# Nanobody mutations at the surface of an Mth938-like protein

The target is an archaeal Mth938-like domain-containing protein. Its binding site consists mostly of loops and offers aromatic, polar and charged groups.

Target sequence: MEVEHYSFGRIRIGGRDYTSDVIVGPDFLKPNWWRKEGHRVFLEDIEEVFDLRPEVVVFGTGASGRVVVDDAVIEKLRNLGAEVIVERTDEAVKRYNKLLKAGRRVVLAAHLTC

Starting nanobody: QWQLVESGGGLVQAGGSLRLSCTASGFTFSDADMGWYRQTAGNEREWVAFIDSYGDAHYADSVKGRFTISRDNAKNTVYLQMNSLKPEDTAVYYCAATRDAAQSLLVEHFDYWGQGTPVTVSS

Structure prediction before any mutation:
Amino acid sequence: MEVEHYSFGRIRIGGRDYTSDVIVGPDFLKPNWWRKEGHRVFLEDIEEVFDLRPEVVVFGTGASGRVVVDDAVIEKLRNLGAEVIVERTDEAVKRYNKLLKAGRRVVLAAHLTC
Amino acid sequence: QWQLVESGGGLVQAGGSLRLSCTASGFTFSDADMGWYRQTAGNEREWVAFIDSYGDAHYADSVKGRFTISRDNAKNTVYLQMNSLKPEDTAVYYCAATRDAAQSLLVEHFDYWGQGTPVTVSS
Repeated sequence: MEVEHYSFGRIRIGGRDYTSDVIVGPDFLKPNWWRKEGHRVFLEDIEEVFDLRPEVVVFGTGASGRVVVDDAVIEKLRNLGAEVIVERTDEAVKRYNKLLKAGRRVVLAAHLTC
Repeated sequence: QWQLVESGGGLVQAGGSLRLSCTASGFTFSDADMGWYRQTAGNEREWVAFIDSYGDAHYADSVKGRFTISRDNAKNTVYLQMNSLKPEDTAVYYCAATRDAAQSLLVEHFDYWGQGTPVTVSS
């Protein structure tokens, strides 16, 4: 599923606006992606992604890049064979769409605010 | 116990300016993300501006270039400077806060709210 638009606190996917953090892939969308700590990503925050067996996971760290992805998350995704990319959300959305259009099994986990 | 108290609302002519203040107590203000919302009768609260604990500010499209959010951590206060006011800006303005990074701009994700301060912009 392609991301159609991103701005602070809002992302448009499938013609709908989402105002909470999201995880999105080619045929997967988790609206209301909620984490124990708002600027951290721990293993328990992304368990659904492990079973998707993505080729690439892109983390959008927010408009100000505040999100820190725990090293354990990166390590587990790489051990499962995924490439991990961590960027500010505006750049992360562009990269996700590019990889998606190139036919890759890519997942975007996006923090929409700071 | 978080407490947020807004002030600075009132009646102003179109094209005028107002500065709203929101003073916080009962928590570590410097760690909080802060926002301003507004509400007209019969409508849902609408997001206006957001400032994170690092001072990065963001605005709804309808107020960009006219409104400025700022914070003074020494005074535990967030401000909304509203310039070039329009009748459509008439609303009750609310200050909101969250202890953790906001994972949403939805009203239900802010746990703490002030009582509101009314702003009327006459034509």

All structures and outcomes here are computed, and none comes from a measurement. Numbering is sequential along each chain and follows no antibody scheme.

Initially, the nanobody's CDR2 faces target F8, S64, R66 and C114, while CDR3 reaches from F8, T19 and S20 across to W34, G38, H39 and T113. Each trial mutates the template, the best nanobody so far. Mutations carry forward only where stated.

## 1. Y to E at position 54, S to T at position 104

Y54 rests against target R66, and S104 hydrogen-bonds to target S20 and the T19 backbone. Predicted binding is essentially unchanged. E54 forms a salt bridge with R66, while T104 keeps a hydroxyl and the serine's contacts, so both appear to be workable substitutes.

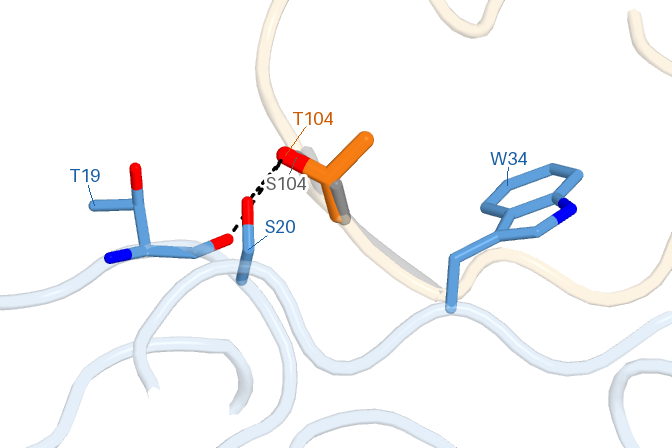
S to T at position 104 near target T19, S20 and W34, with the old side chain gray, the new one orange and target residues blue. The close-ups each come from a single predicted structure, whose polar contacts are dashed; some don't hold up in repeat predictions, and the text doesn't count them.

## 2. L to R at position 105

L105 lies against target F8, G9 and T113, and its backbone pairs with that of T19. The mutation is predicted to diminish binding. The arginine cannot be placed reliably, but a long, charged side chain probably suits this largely nonpolar patch poorly.

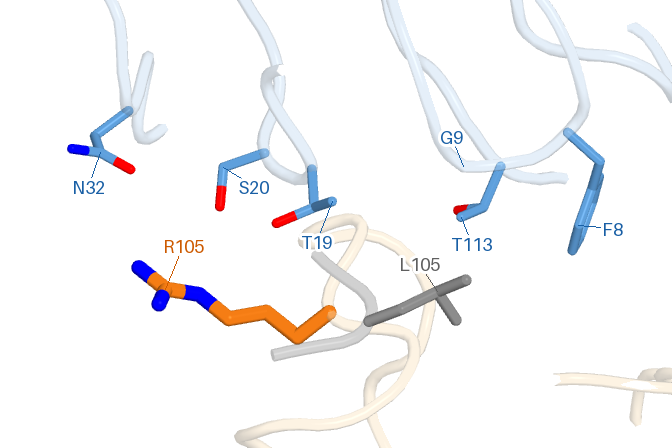
L to R at position 105, with target F8, G9, T19 and T113.

## 3. D to P at position 56

D56 hydrogen-bonds to target S64 and forms a salt bridge with R66. The variant draws level in the prediction. P56 only grazes S64, but binder D33 now pairs with R66 and binder D52 presses against it, which may compensate.

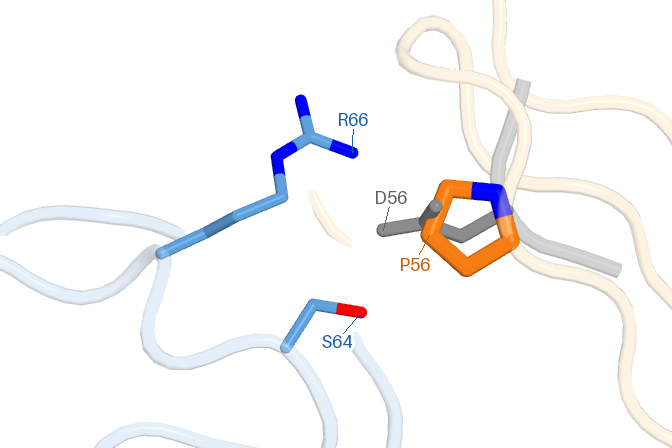
D to P at position 56, beside target S64 and R66.

## 4. S to A at position 104

Alanine removes the hydroxyl of S104, a residue hydrogen-bonded to target T19 and S20. The modelled interface deteriorates. A104 makes only faint contact with either. Since threonine is tolerated in trial 1, the hydroxyl probably matters in this template.

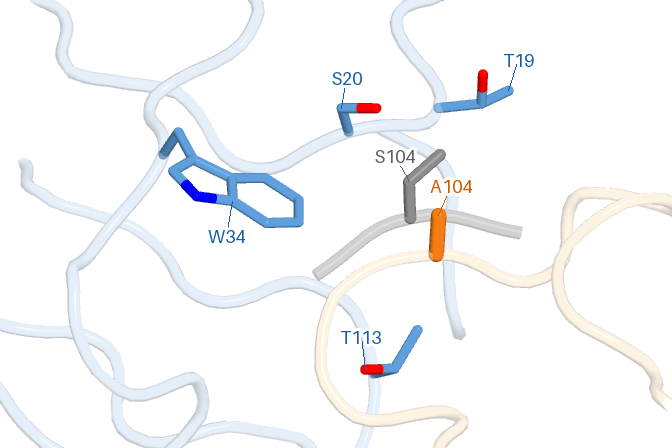
S to A at position 104, near target T19 and S20.

## 5. A to R at position 102, S to G at position 104

A102 makes a backbone hydrogen bond to target T113, and S104 bonds to target T19 and S20. The pair is expected to reduce affinity. Neither new residue has a dependable modelled position. The missing hydroxyl could contribute, as could arginine's bulk, but the effects cannot be separated.

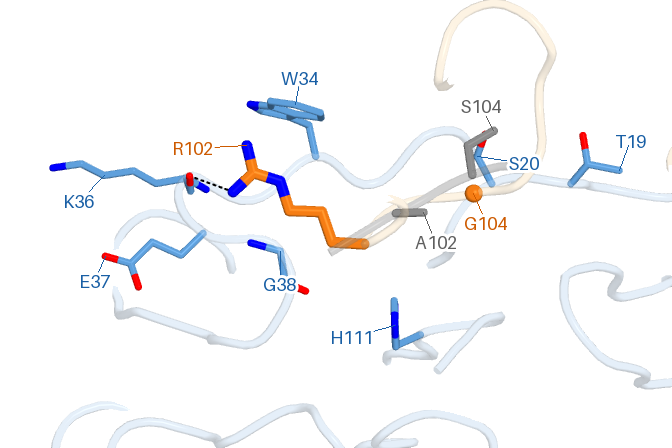
A to R at position 102 and S to G at position 104, with target T19, S20, W34 and H111.

## 6. Q to R at position 103

Q103 touches target W34, R35 and G38 and hydrogen-bonds to the backbones of D21 and R35. Arginine comes out ahead in the prediction and enters the template. R103 retains the W34 contact and the R35 backbone bond. Binder H58 gains a hydrogen bond to target S64, although binder S104 loses its bonds to T19 and S20. Arginine's flat, cationic tip suits aromatic rings and backbone carbonyls, which may outweigh the losses.

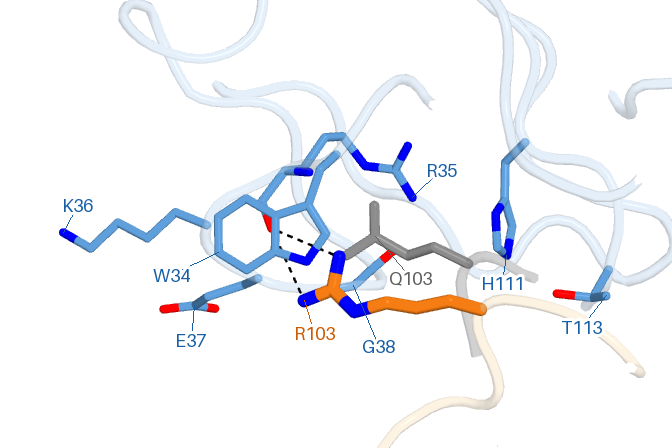
Q to R at position 103, beside target W34, R35 and G38.

## 7. D to I at position 31, T to V at position 98

Neither D31 in CDR1 nor T98 in CDR3 touches the target consistently. Predicted affinity stays about the same. The new side chains also lie outside the interface, which likely explains the result, though binder L105 picks up contact with target T113.

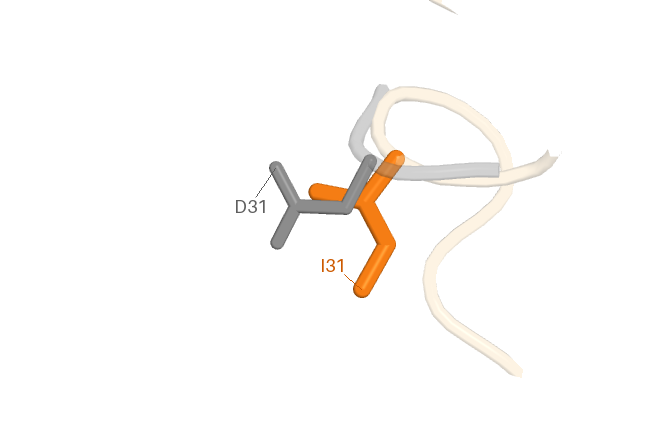
D to I at position 31, with no target residue close enough to draw.

## 8. L to G at position 106, D to E at position 111

L106 brushes target T19, while binder D111 has no stable target partner. The modelled interface neither improves nor deteriorates. Neither replacement engages the target, suggesting that the leucine contributes little.

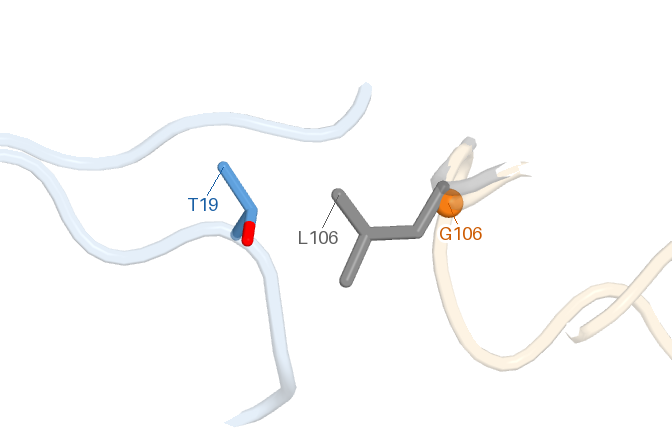
L to G at position 106, near target T19.

## 9. D to K at position 56

This mutation reverses the charge of D56, which bonds to target S64 and pairs with R66. Little change in affinity is expected. K56 hydrogen-bonds to the backbone of target A63 but approaches the like-charged R88. Binder H58 loses its S64 bond, while binder R103 and L105 gain contact with target G38 and T113, respectively. As in trial 3, the aspartate appears dispensable.

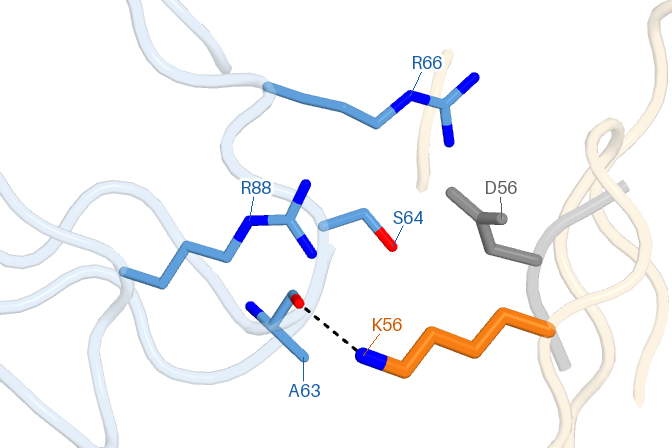
D to K at position 56, among target A63, S64, R66 and R88.

## 10. S to P at position 104

In this template, S104 only skims target T19, S20 and T113. Proline is predicted to diminish binding sharply. P104 rests on S20, but binder R103 loses its hold on target W34 and R35, and contact with target H39 shifts from binder A101 to A102. Proline's constrained backbone probably reshapes CDR3.

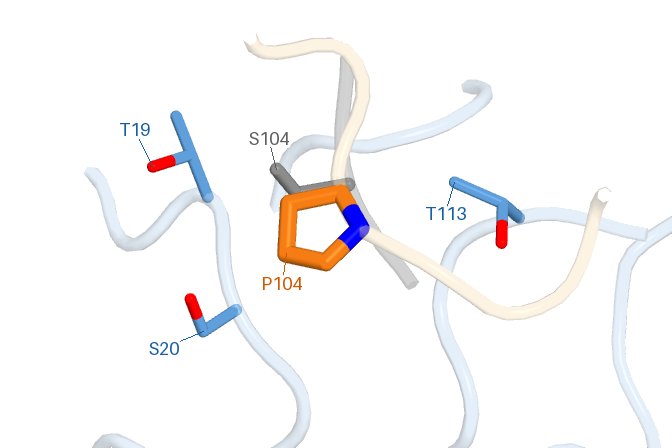
S to P at position 104, with target T19, S20 and T113.

## 11. L to D at position 106

L106 makes only glancing contact with target T19. With aspartate the modelled interface improves, and the mutation is kept. D106 hydrogen-bonds to T19, and binder S104 regains its bond to the T19 backbone. A short hydrogen-bond acceptor seems to match this polar spot better than leucine does.

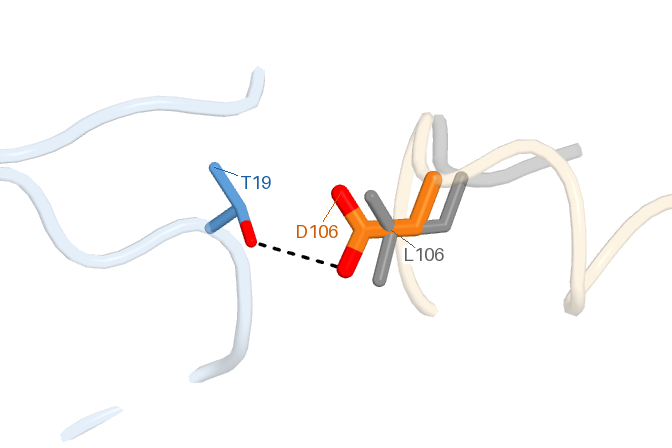
L to D at position 106, beside target T19.

## 12. F to P at position 50, L to T at position 105

F50 contacts target F8 and C114, and L105 contacts target F8, G9 and T113. The variant comes out far behind in the prediction. The placement of both new residues is uncertain. Proline may disturb its strand, and threonine offers F8 less nonpolar surface, so either or both could be responsible.

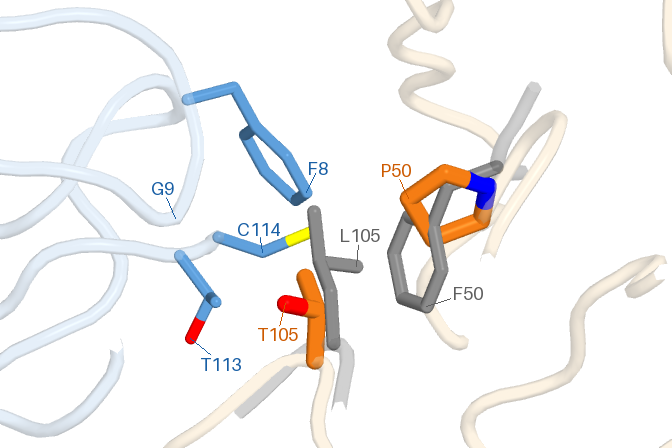
F to P at position 50 and L to T at position 105, with target F8, G9, T113 and C114.

## 13. F to L at position 50, A to Q at position 101

F50 sits against target F8 and C114, and A101 against target H39. Together the mutations are expected to enhance affinity, and both join the template. L50 keeps F8 but gives up C114. Q101 spans target G38 and H39, and binder R103 also reaches G38. Fuller coverage of that loop or an easier fit beside F8 may help, but neither mutation is tested alone.

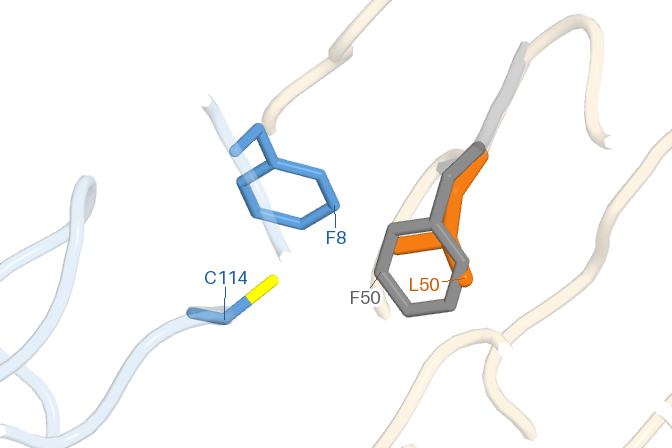
F to L at position 50, near target F8 and C114.

## 14. R to K at position 103

R103 lies against target W34 and G38 and bonds to the R35 backbone. Lysine comes out behind in the prediction. K103 has only marginal contact with target D21, W34, G38 and T113, although binder Q101 gains a bond to the G38 backbone. Positive charge alone seems insufficient without arginine's broad, hydrogen-bonding tip.

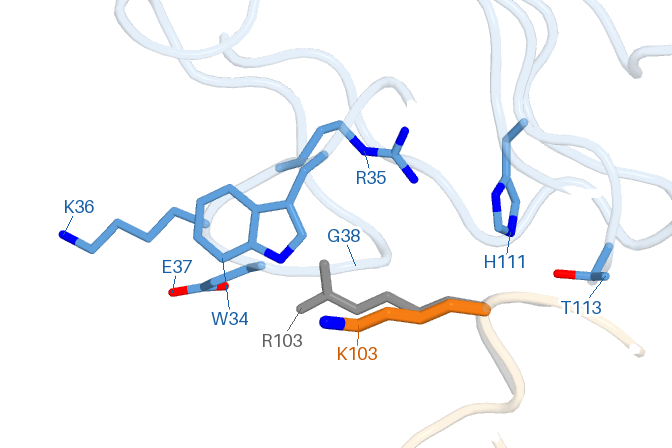
R to K at position 103, with target W34, R35 and G38.

## 15. D to Y at position 106

D106 hydrogen-bonds to target T19. Tyrosine is expected to reduce affinity greatly. Y106 still bonds to T19 and also leans against it, so the contacts do not explain the loss. Its bulk or the missing negative charge may be involved.

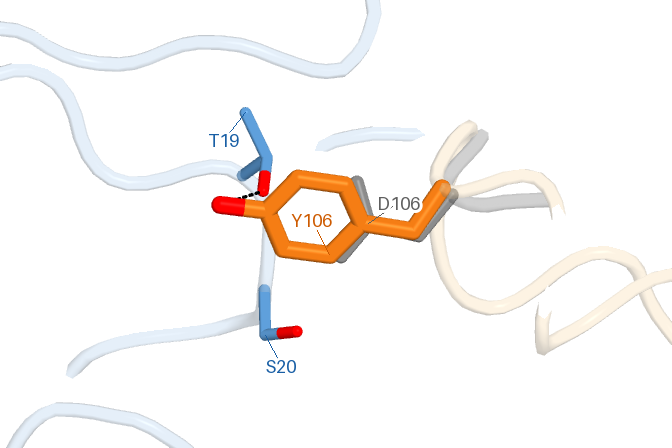
D to Y at position 106, beside target T19 and S20.

## 16. R to Q at position 103, H to N at position 109

R103 and H109 both touch target W34, and R103 also engages R35 and G38. The modelled interface deteriorates markedly. Q103 retains only G38, N109 has no lasting target contact, and binder S104 loses its bond to target T19. Uncovering W34 is a plausible cause, though each mutation's share is unknown.

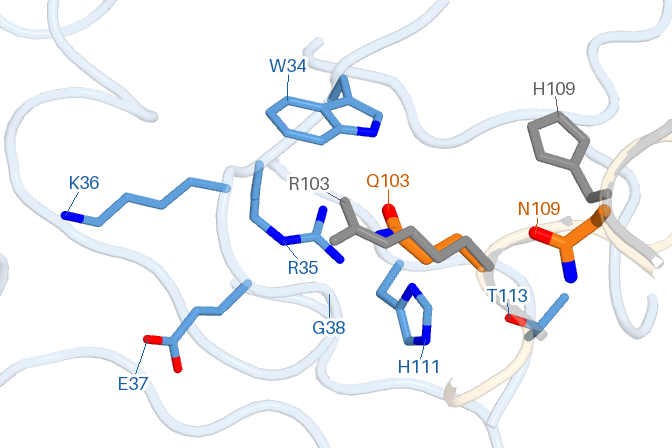
R to Q at position 103 and H to N at position 109, near target W34, R35 and G38.

## 17. V to P at position 107

V107 makes no consistent contact with the target. Predicted binding holds steady. P107 likewise stays clear, while binder Q101 gains a bond to the backbone of target H39. CDR3 apparently accommodates proline more readily here than at position 104.

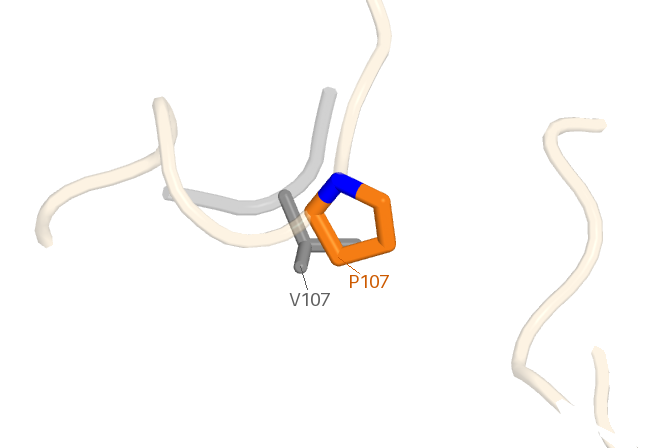
V to P at position 107, with no target residue near enough to show.

## 18. D to Q at position 52

D52 forms a salt bridge with target R66 and touches C114. The mutation is predicted to diminish binding substantially. Q52 keeps C114 and bonds to target S64, but its position no longer pairs with R66. Binder D56 also loses its salt bridge, and binder H58 its S64 bond. Binder R103 and D106 gain bonds to target T113 and S20, respectively, though R103 nears the like-charged target R35. The charge at position 52 probably organizes the polar network around R66.

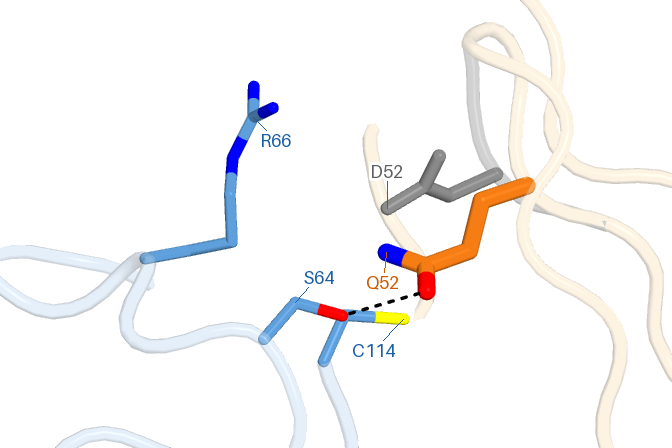
D to Q at position 52, with target S64, R66 and C114.

## Final design and the target's preferences

The best design carries F to L at position 50, A to Q at position 101, Q to R at position 103 and L to D at position 106. It comes out far ahead of the starting nanobody in the prediction, and its interface is modelled with confidence.

Final sequence: QWQLVESGGGLVQAGGSLRLSCTASGFTFSDADMGWYRQTAGNEREWVALIDSYGDAHYADSVKGRFTISRDNAKNTVYLQMNSLKPEDTAVYYCAATRDQARSLDVEHFDYWGQGTPVTVSS

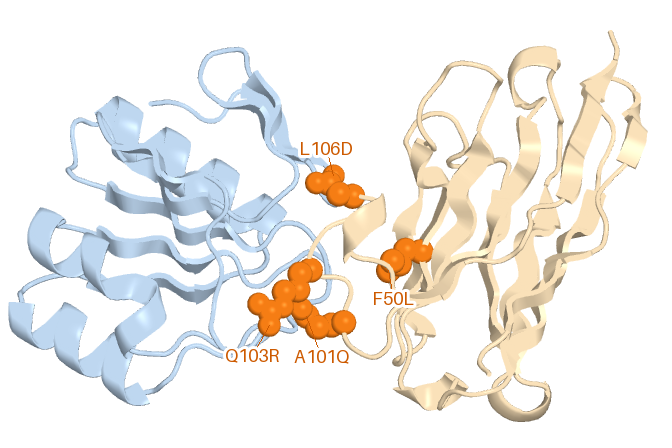
The final complex, with the target pale blue, the binder pale orange and side chains that differ from the start as orange spheres.

The predictions favor nonpolar side chains at binder positions 50 and 105, which join W47 and H58 around target F8. They favor arginine at 103, alongside H109, against target W34, and aspartate at 52 opposite target R66. Near target T19, small polar residues fare best: a hydroxyl-bearing one at 104 and aspartate at 106. Glutamine at 101, over target G38 and H39, is favored in combination with leucine at 50.

Binder positions 31, 54, 56, 98, 107 and 111 tolerate the replacements tried. The predictions disfavor glutamine at 52, lysine at 103, alanine or proline at 104, arginine at 105, tyrosine at 106, and changes that pull CDR3 away from target W34.